Biochemist: The target is acylphosphatase from an unclassified Spirochaetota, and the binder is a 65-residue minibinder.
Target sequence: MARRLILHGRVQGVCCRQYCSTYARNMGLSGAATNLYDGTVEVLLDTDDGIAIERYISALESNPRRVQFYGMIESIDSVDYTGAVRGDYRF
Starting binder: QRSFAENRRIARREIVAVLRRHLRAGEPERAVASARRVVARFGISPRGSANQLIDDALDEFAARQ

The two are predicted to dock like this:
């Protein structure tokens, strides 16, 4: 069981996939980030640990480690995901 | 008049050129701003290949820092 996040905002062309990867690796989470054609970024997390997922979302929103990111995440949608964990930017 | 496909090809070449210039100078914020100006100048959607080019270049730059 995995989690699907959809990041809205100025999230493409701003190093967002690498930003997502940095926090995931810092927290020991595997997954992938993908630029979707609708202008959003999809993050698939290969975990069902709800506490870890909420910590990850909070970290993306607050950027406590000041990771390089040239955009702005305005909102994050979250749903359970049962498919393969694949994407442009694997971590 | 140039076709949409040709216009996109020219825009992508210019995006790569401005990204290379500013990232070699260690100026990622300028690289992003300049690439976005190319997108706007050509009146194309950045969704798909333009955003992919920008993000791939930024990811590579970040990995070398």
């Amino acid at each position: 069981m995995a989690r699907r996040l959809i990041l809205h905002g100025r999230v493409q062309g701003v190093c967002c996939r690498q930003y997502c990867s940095t926090y995931a690796r810092n927290m020991g989470l595997s997954g992938a980030a993908t630029n979707l054609y609708d202008g959003t970024v999809e993050v698939l997390l290969d975990t069902d640990d709800g506490i870890a997922i909420e910590r990850y979302i909070s970290a993306l929103e607050s950027n406590p480690r000041r990771v390089q990111f040239y955009g702005m995440i305005e909102s994050i949608d979250s749903v359970d995901y049962t498919g393969a964990v694949r994407g442009d930017y694997r971590f | 008049q140039r076709s949409f496909a040709e216009n996109r090809r020219i825009a992508r070449r210019e995006i790569v050129a401005v990204l290379r210039r500013h990232l070699r100078a260690g100026e990622p914020e300028r690289a992003v701003a300049s690439a976005r100006r190319v997108v706007a100048r050509f009146g194309i959607s950045p969704r798909g290949s333009a955003n992919q080019l920008i993000d791939d270049a930024l990811d590579e730059f970040a990995a070398r820092q």
Every structure here, and every effect on binding, is computed by a structure prediction model's interface scoring, not measured.
In the first round the starting design is the current lead, and the substitution is Val32Ala/Arg47Thr/Gln52Leu/Ala62Leu. On the binder, Val32 in helix 2 packs on the target's Tyr70. The other three sit in helix 3: Arg47 lies on Tyr37, Asp38 and Gly39 and hydrogen-bonds to the backbone of Asp38, Gln52 hydrogen-bonds to Asn35 and Asp88, and Ala62 rests on Gln18. Is the target predicted to be bound less tightly?

Structural biologist: Yes, much less tightly, by prediction. Ala32 and Thr47 hold no lasting contact, and Leu52 only grazes Arg17 and Asn35. Leu62 does pack on Cys15. The likely reason is lost contact area and polar bonding, though the four changes can't be separated.

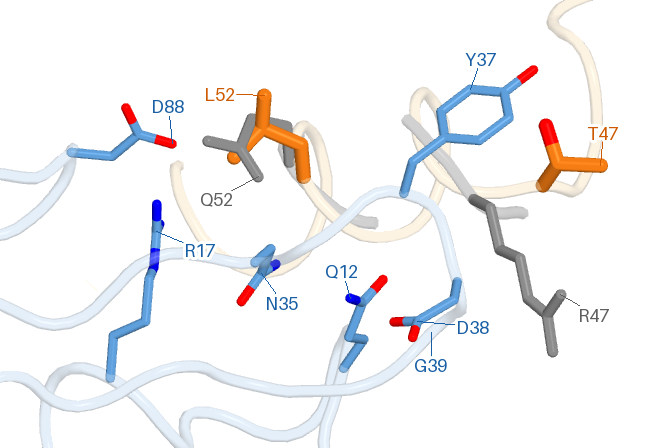
Close-up of Arg47Thr and Gln52Leu near target residues Tyr37, Asp38 and Asn35, with the old side chains gray, the new ones orange and the target's residues blue. The close-ups each come from a single predicted structure, whose polar contacts are dashed; only those that persist from model to model count as bonds in the text.

Biochemist: The starting design is still the lead. Next is Arg47Gln/Gln52Leu/Ala62Arg, at three of the same helix 3 positions. True or false: this would be expected to favor binding to the target.

Structural biologist: False; it is predicted to disfavor binding. Gln47 still packs on Tyr37 and Gly39 but loses the bond to Asp38's backbone. Leu52 packs on Asn35 without hydrogen-bonding. Arg62 rests on Gln18 and Gln68 and bonds to Gln68's backbone, yet that doesn't rescue the set. Losing polar partners at 47 and 52 probably costs more.

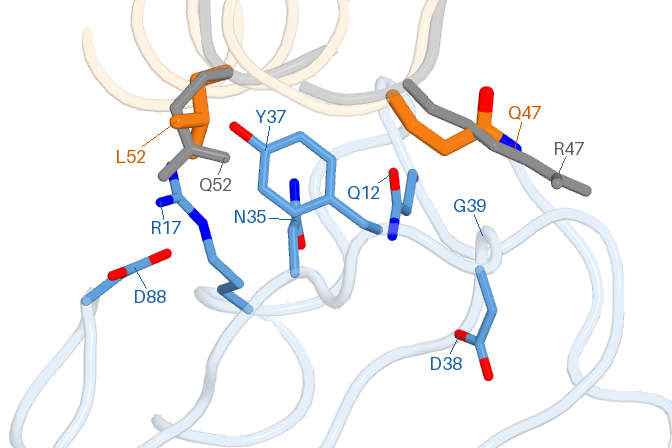
Close-up of Arg47Gln and Gln52Leu near target residues Tyr37, Gly39 and Asn35.

Biochemist: Same lead, now with Glu29Tyr/Val32Ile/Gln52Arg/Leu58His. Glu29 and Val32 in helix 2 both pack on Tyr70. In helix 3, Gln52 bonds to Asn35 and Asp88, while Leu58 covers Val14, Cys15 and Tyr70. Should we expect the binder to improve?

Structural biologist: No, the model expects a steep decline. It finds no trustworthy placement for the variant, so there are no new contacts to interpret. One plausible factor is Leu58His, which puts a more polar ring where a greasy side chain sat.

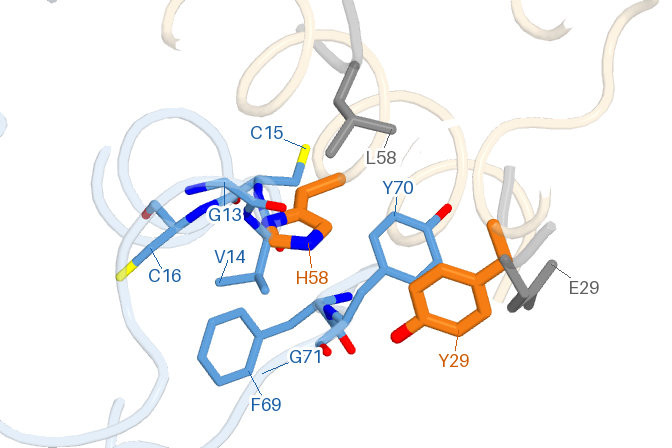
Close-up of Leu58His and Glu29Tyr, laid onto the earlier design's pose, near target residues Val14, Cys15 and Tyr70.

Biochemist: Back to the starting design for Arg47Pro/Gln52Asn. Arg47 makes the contacts around Asp38, and Gln52 those to Asn35 and Asp88. Is predicted binding raised or lowered?

Structural biologist: Lowered, most likely, and by a wide margin in the model. Asn52 keeps the hydrogen bond to Asn35, but Pro47 touches nothing steadily, and Glu29 comes off Tyr70. Proline tends to disrupt helices, so Arg47Pro is the likelier culprit, though the pair was not split.

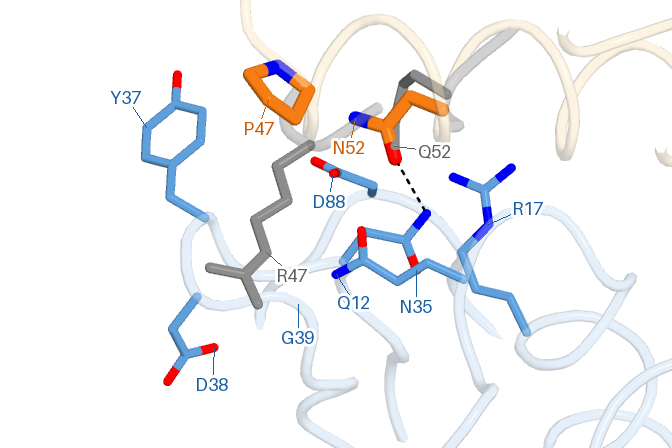
Close-up of Gln52Asn and Arg47Pro near target residues Asn35, Tyr37 and Asp38.

Biochemist: With the lead unchanged, consider Glu29Arg/Asp55Lys. Glu29 packs on Tyr70. Asp55, in helix 3, hydrogen-bonds to the backbone of Gly13, Val14 and Cys15 and to Asn35. Would swapping the lead for this variant be expected to improve our hit?

Structural biologist: No, the prediction is a major setback, with no dependable pose for the variant. Both substitutions turn an acid into a base. At 55 that probably undoes the polar grip on the 13–15 loop.

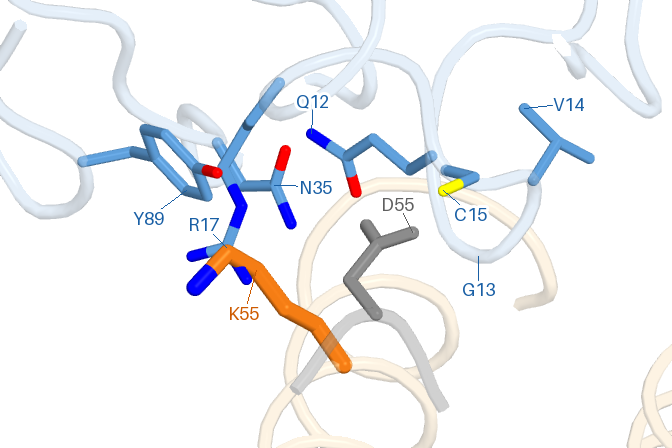
Close-up of Asp55Lys, laid onto the earlier design's pose, near target residues Gly13, Val14, Cys15 and Asn35.

Biochemist: Now Arg47Met/Asn51Tyr/Gln52Trp, again on the starting design. Asn51 hydrogen-bonds to Gln12 and packs on it; Arg47 and Gln52 are as before. Characterise the predicted effect on binding.

Structural biologist: Unfavourable: predicted binding suffers badly. Tyr51 packs on Gln12 and Gly13, while Trp52 covers Asn35, Leu36 and Tyr37 and bonds to Gln12. But Met47 hardly meets Tyr37, and Pro28 and Leu58 both lose Tyr70. The bulky rings may gain local contact at the expense of the rest of the interface.

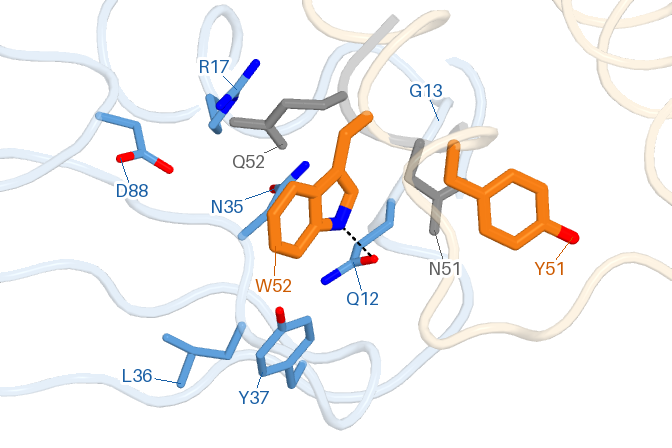
Close-up of Gln52Trp and Asn51Tyr near target residues Gln12, Asn35, Leu36 and Tyr37.

Biochemist: The starting design leads still. The next substitution is Glu29Asp/Arg36Gln/Arg47Thr/Asn51Arg. Arg36, in helix 2, hydrogen-bonds to the backbone of Gln12; the others hold Tyr70, the Asp38 area and Gln12. Is the target predicted to be bound less tightly?

Structural biologist: Yes, far less tightly, according to the model, which offers no reliable pose. Four contact residues change at once, so the cause can't be assigned.

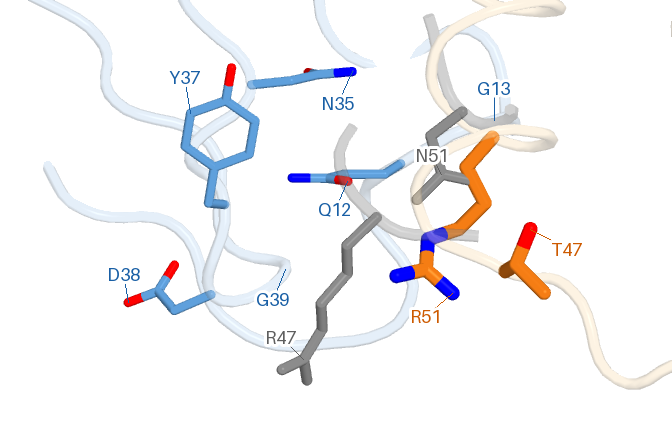
Close-up of Asn51Arg and Arg47Thr near target residues Gln12, Tyr37 and Asp38.

Biochemist: Try His22Tyr/Ala62His on that same lead. His22, in helix 1, has no steady contact with the target, and Ala62 packs on Gln18. True or false: this would be expected to favor binding.

Structural biologist: True, by prediction, and both changes carry forward into a new lead. Tyr22 still makes no steady contact. His62 packs on Gln68 and Tyr70 and hydrogen-bonds to Tyr70. An aromatic, polar side chain plausibly suits that tyrosine, though His22Tyr came along with it.

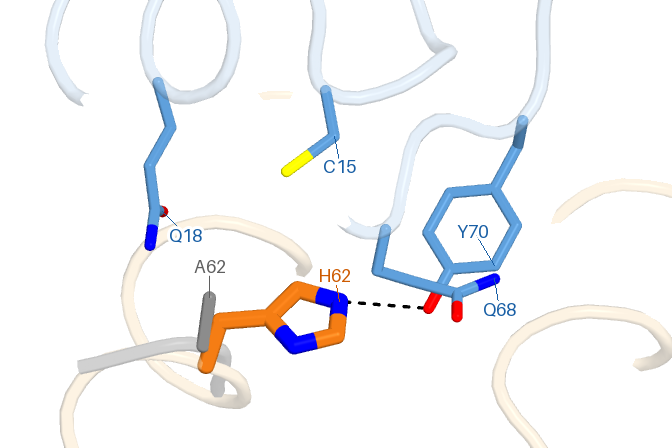
Close-up of Ala62His near target residues Gln18, Gln68 and Tyr70.

Biochemist: On this new lead, the substitution is Pro28Glu/Glu29Ser/Asp55Asn/His62Asn. Pro28 and Glu29 pack on Tyr70, Asp55 binds the 13–15 loop, and His62 has its new contacts. Should we expect the binder to improve?

Structural biologist: No, expect a sharp decline, again with no pose worth reading. Asp55Asn removes a negative charge and His62Asn an aromatic ring; either could contribute, but the round can't say which.

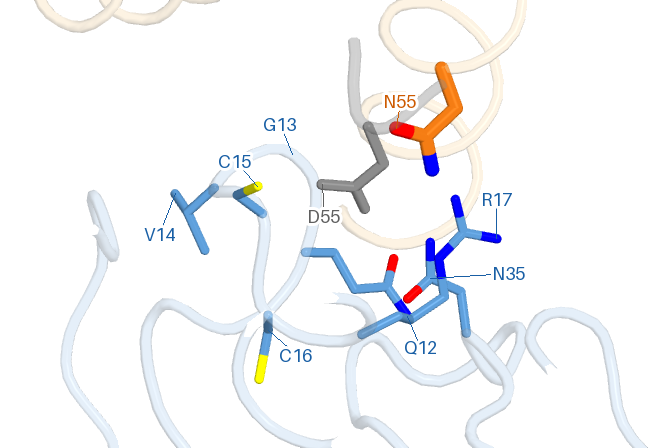
Close-up of Asp55Asn, laid onto the earlier design's pose, near target residues Gly13, Val14, Cys15 and Asn35.

Biochemist: The lead with His62 stands. Next comes Glu29Thr/Arg36Asp/Arg47Trp/Ile54Ala. Arg36 now lies against the target's Arg10, a like charge, and Ile54 packs on Gly13. Glu29 and Arg47 touch Tyr70 and the Asp38 area. Is predicted binding raised or lowered?

Structural biologist: Lowered, most likely, and substantially so in the model. Asp36 does form a salt bridge with Arg10, and Ala54 stays on Gly13. However, Thr29 makes only a fleeting contact with Tyr70, and Trp47 has no steady one. The gained salt bridge evidently doesn't offset the other changes in the model.

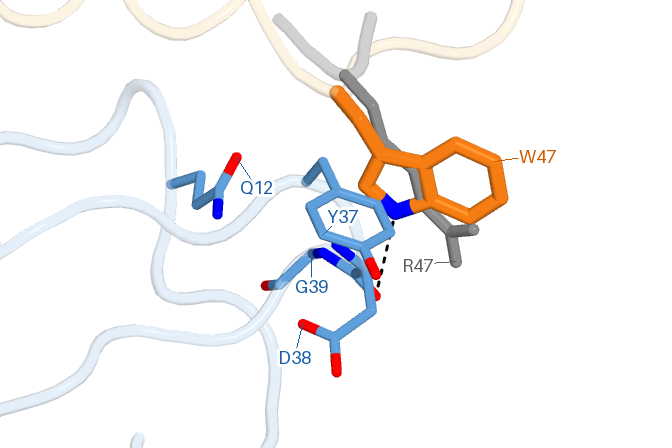
Close-up of Arg47Trp near target residues Tyr37, Asp38 and Gly39.

Biochemist: Same lead, with Gly48Leu/Asn51Gln/Gln52Asn/Phe61Trp, all in helix 3. Gly48 just reaches Tyr37, Asn51 engages Gln12, Gln52 bonds to Asn35, and Phe61 has no steady contact. Would swapping to this variant be expected to improve our hit?

Structural biologist: Yes, an improvement is predicted, and all four changes are kept. Leu48 packs on Asn35, Leu36 and Tyr37; Gln51 bonds to Gln12's backbone; Asn52 keeps Asn35; Trp61 stays out of contact. Leu23 also gains Tyr70, while Arg47 loses its bond to Asp38. Added hydrophobic surface at 48 is the likeliest benefit, but it wasn't isolated.

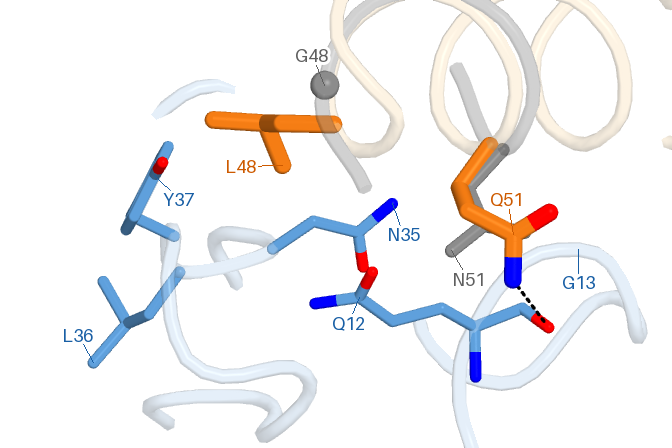
Close-up of Asn51Gln and Gly48Leu near target residues Gln12, Asn35, Leu36 and Tyr37.

Biochemist: With Leu48 now in the lead, consider Ala5Glu/Pro46Ser. Ala5 is in helix 1 and Pro46 in the loop before helix 3; neither steadily touches the target. Characterise the predicted effect on binding.

Structural biologist: Unfavourable: binding is predicted to suffer. Glu5 and Ser46 make no steady contact either, so the contacts don't explain the loss.

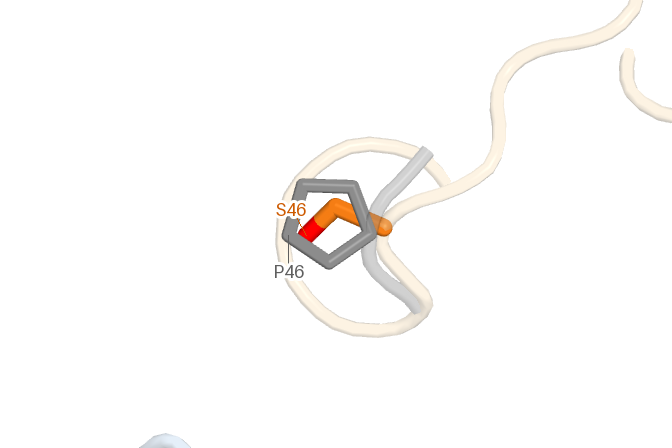
Close-up of Pro46Ser, with no target residue close enough to be drawn.

Biochemist: The lead is unchanged. Ala5Glu returns, in Ala5Glu/Leu48Gly/His62Phe. Leu48 covers Asn35, Leu36 and Tyr37, and His62 now packs on Gln18. Is the target predicted to be bound less tightly?

Structural biologist: Yes, much less tightly in the model. Gly48 has only marginal contact with Gln12 and Tyr37. Phe62 packs on Cys15 and Gln18, but Leu23 leaves Tyr70 and Gln51 loses its bond to Gln12's backbone. Shrinking residue 48 probably gives up useful packing.

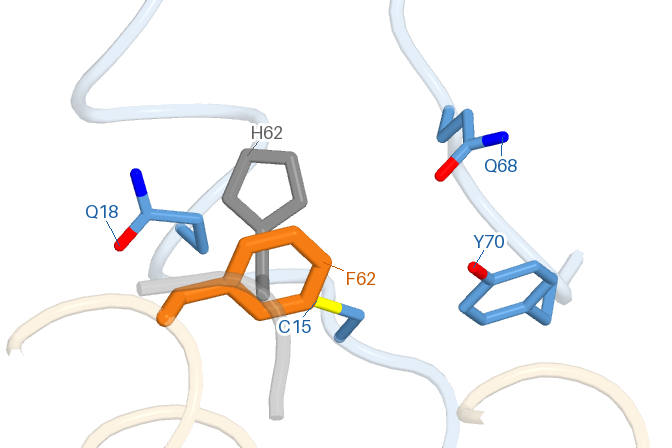
Close-up of His62Phe near target residues Cys15, Gln18, Gln68 and Tyr70.

Biochemist: Same lead, with Leu48Arg/Gln51Arg/Asp59Asn. Leu48 and Gln51 have the contacts just described; Asp59 forms a salt bridge with the target's Arg17 and packs on Tyr89. True or false: this would be expected to favor binding.

Structural biologist: False; it is predicted to disfavor binding strongly, and the pose is unreliable. Asp59Asn removes the charge that pairs with Arg17, a plausible contributor alongside two added arginines.

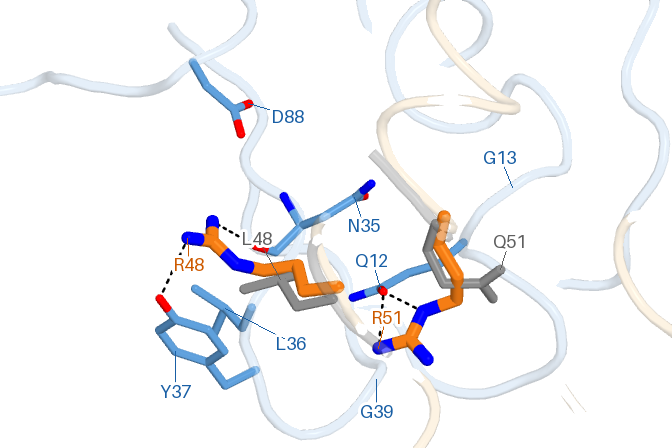
Close-up of Leu48Arg and Gln51Arg near target residues Gln12, Asn35, Leu36 and Tyr37.

Biochemist: Still on the Leu48 lead, take Leu48Tyr/Asp55Asn/Asp56Glu/Asp59Gln. Asp55 holds the 13–15 loop and Asn35, while Asp56 and Asp59 both form salt bridges with Arg17. Should we expect the binder to improve?

Structural biologist: No, expect a severe decline, with no credible pose. Two of the three acids facing this site become neutral, which likely weakens the pull on Arg17 and the loop.

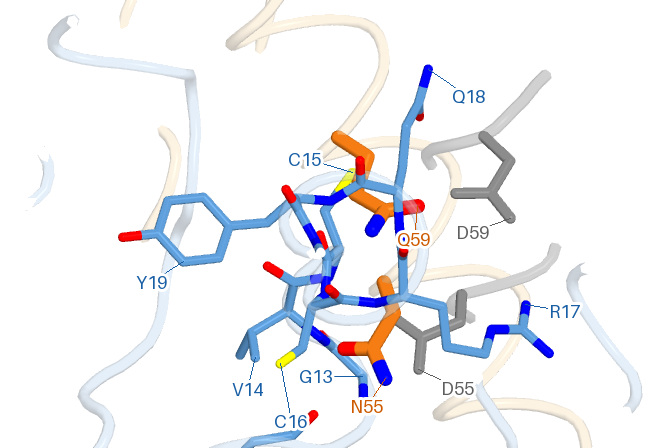
Close-up of Asp55Asn and Asp59Gln, laid onto the earlier design's pose, near target residues Gly13, Val14, Cys15 and Arg17.

Biochemist: Against the same lead, Asn52Ile/Asp59Glu. Asn52 hydrogen-bonds to Asn35; Asp59 pairs with Arg17 and packs on Tyr89. Is predicted binding raised or lowered?

Structural biologist: Lowered, most likely, and by a lot in the model. Glu59 keeps the salt bridge and packs on Gln18 and Tyr89. Ile52 merely brushes Arg17 and Asn35, and it can't hydrogen-bond through its side chain, a likely cost. Leu23 also loses Tyr70, and His62 loses Gln18.

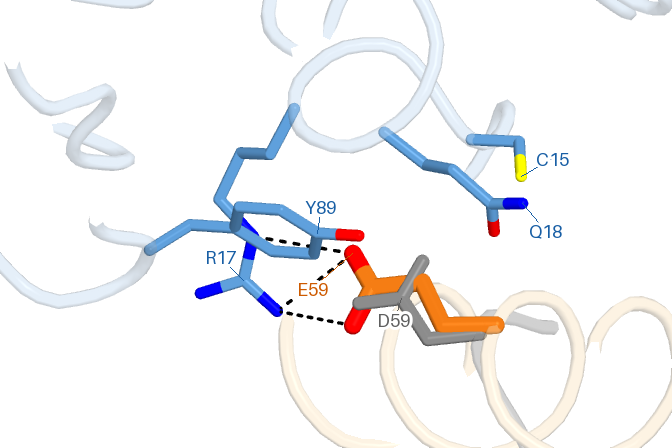
Close-up of Asp59Glu near target residues Arg17, Gln18 and Tyr89.

Biochemist: The lead hasn't moved. Next is Ile10Arg/Val32Leu/Gln51Asn. Ile10, in helix 1, lacks steady contact; Val32 packs on Tyr70; Gln51 bonds to Gln12's backbone. Would swapping to this variant be expected to improve our hit?

Structural biologist: Yes, the model predicts an improvement, and all three changes carry forward. Leu32 still packs on Tyr70, Asn51 bonds to Gln12 and packs on it, and Arg10 of the binder makes no steady contact. These contacts are so similar to the old ones that they don't explain the gain.

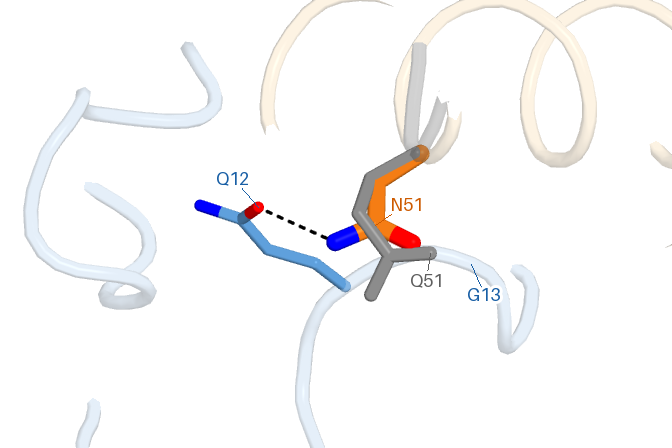
Close-up of Gln51Asn near target residues Gln12 and Gly13.

Biochemist: On that updated lead, Leu48Val/Asp56Leu/Leu58Lys. Leu48 covers Asn35, Leu36 and Tyr37, Asp56 pairs with Arg17, and Leu58 packs on Val14, Cys15 and Tyr70. Characterise the predicted effect on binding.

Structural biologist: Unfavourable: predicted binding drops heavily, and no firm pose emerges. Asp56Leu removes a charge partner for Arg17, and Leu58Lys puts a charge in a hydrophobic contact. Both probably hurt, but their shares are unknown.

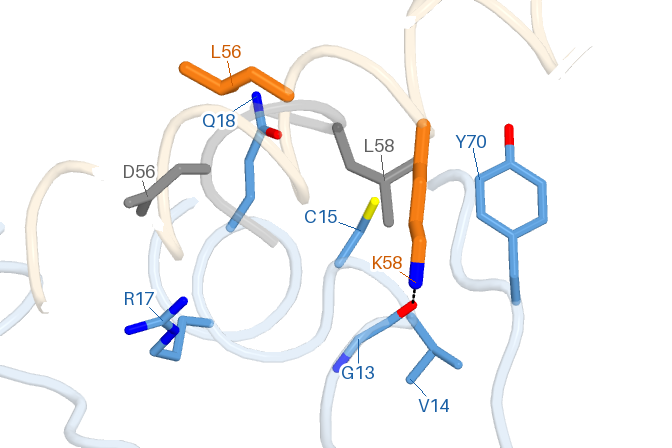
Close-up of Leu58Lys and Asp56Leu near target residues Val14, Cys15, Arg17 and Tyr70.

Biochemist: Which design finishes as the overall best?

Structural biologist: The one carrying Ile10Arg/His22Tyr/Val32Leu/Gly48Leu/Gln52Asn/Phe61Trp/Ala62His, with Asn51 back as it began. It is predicted to bind far better than the starting design.
Final binder: QRSFAENRRRARREIVAVLRRYLRAGEPERALASARRVVARFGISPRLSANNLIDDALDEWHARQ

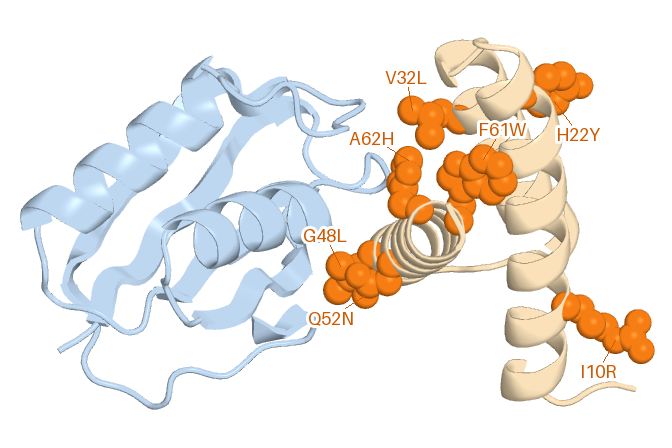
The whole final complex, with the target pale blue, the binder pale orange and the side chains that differ from the start shown as orange spheres.

Biochemist: So what does this target want from a binder?

Structural biologist: The predictions favor helix 3 as the main contact surface, with acids at its center. Asp55 serves the backbone of Gly13, Val14 and Cys15, and Asp56 and Asp59 pair with Arg17. Every replacement tried at these three lost, even Glu at 56 and 59, though always alongside other changes.

Around them, the model favors leucine at 58, against Val14, Cys15 and Tyr70, and at 48, against Asn35, Leu36 and Tyr37. Gly, Arg, Tyr and Val at 48 all appeared in losing sets. Small polar side chains suit 51 and 52, facing Gln12 and Asn35: Asn or Gln at 51 and Asn at 52 feature in improved designs, while arginine or large hydrophobic residues at either appeared only in losing ones. Histidine is the favored choice at 62, near Gln68 and Tyr70; Leu, Arg, Asn and Phe there all came in losing sets.

In helix 2, Pro28 and Leu32 give Tyr70 a nonpolar surface. Arg47 is best left alone, since every set replacing it lost, but its own contribution remains uncertain. Above all, the predictions advise against putting basic residues at 55 or 58, or trading the acids that face Arg17. Most of these changes were tested in groups, so single substitutions would be the way to sharpen each lesson.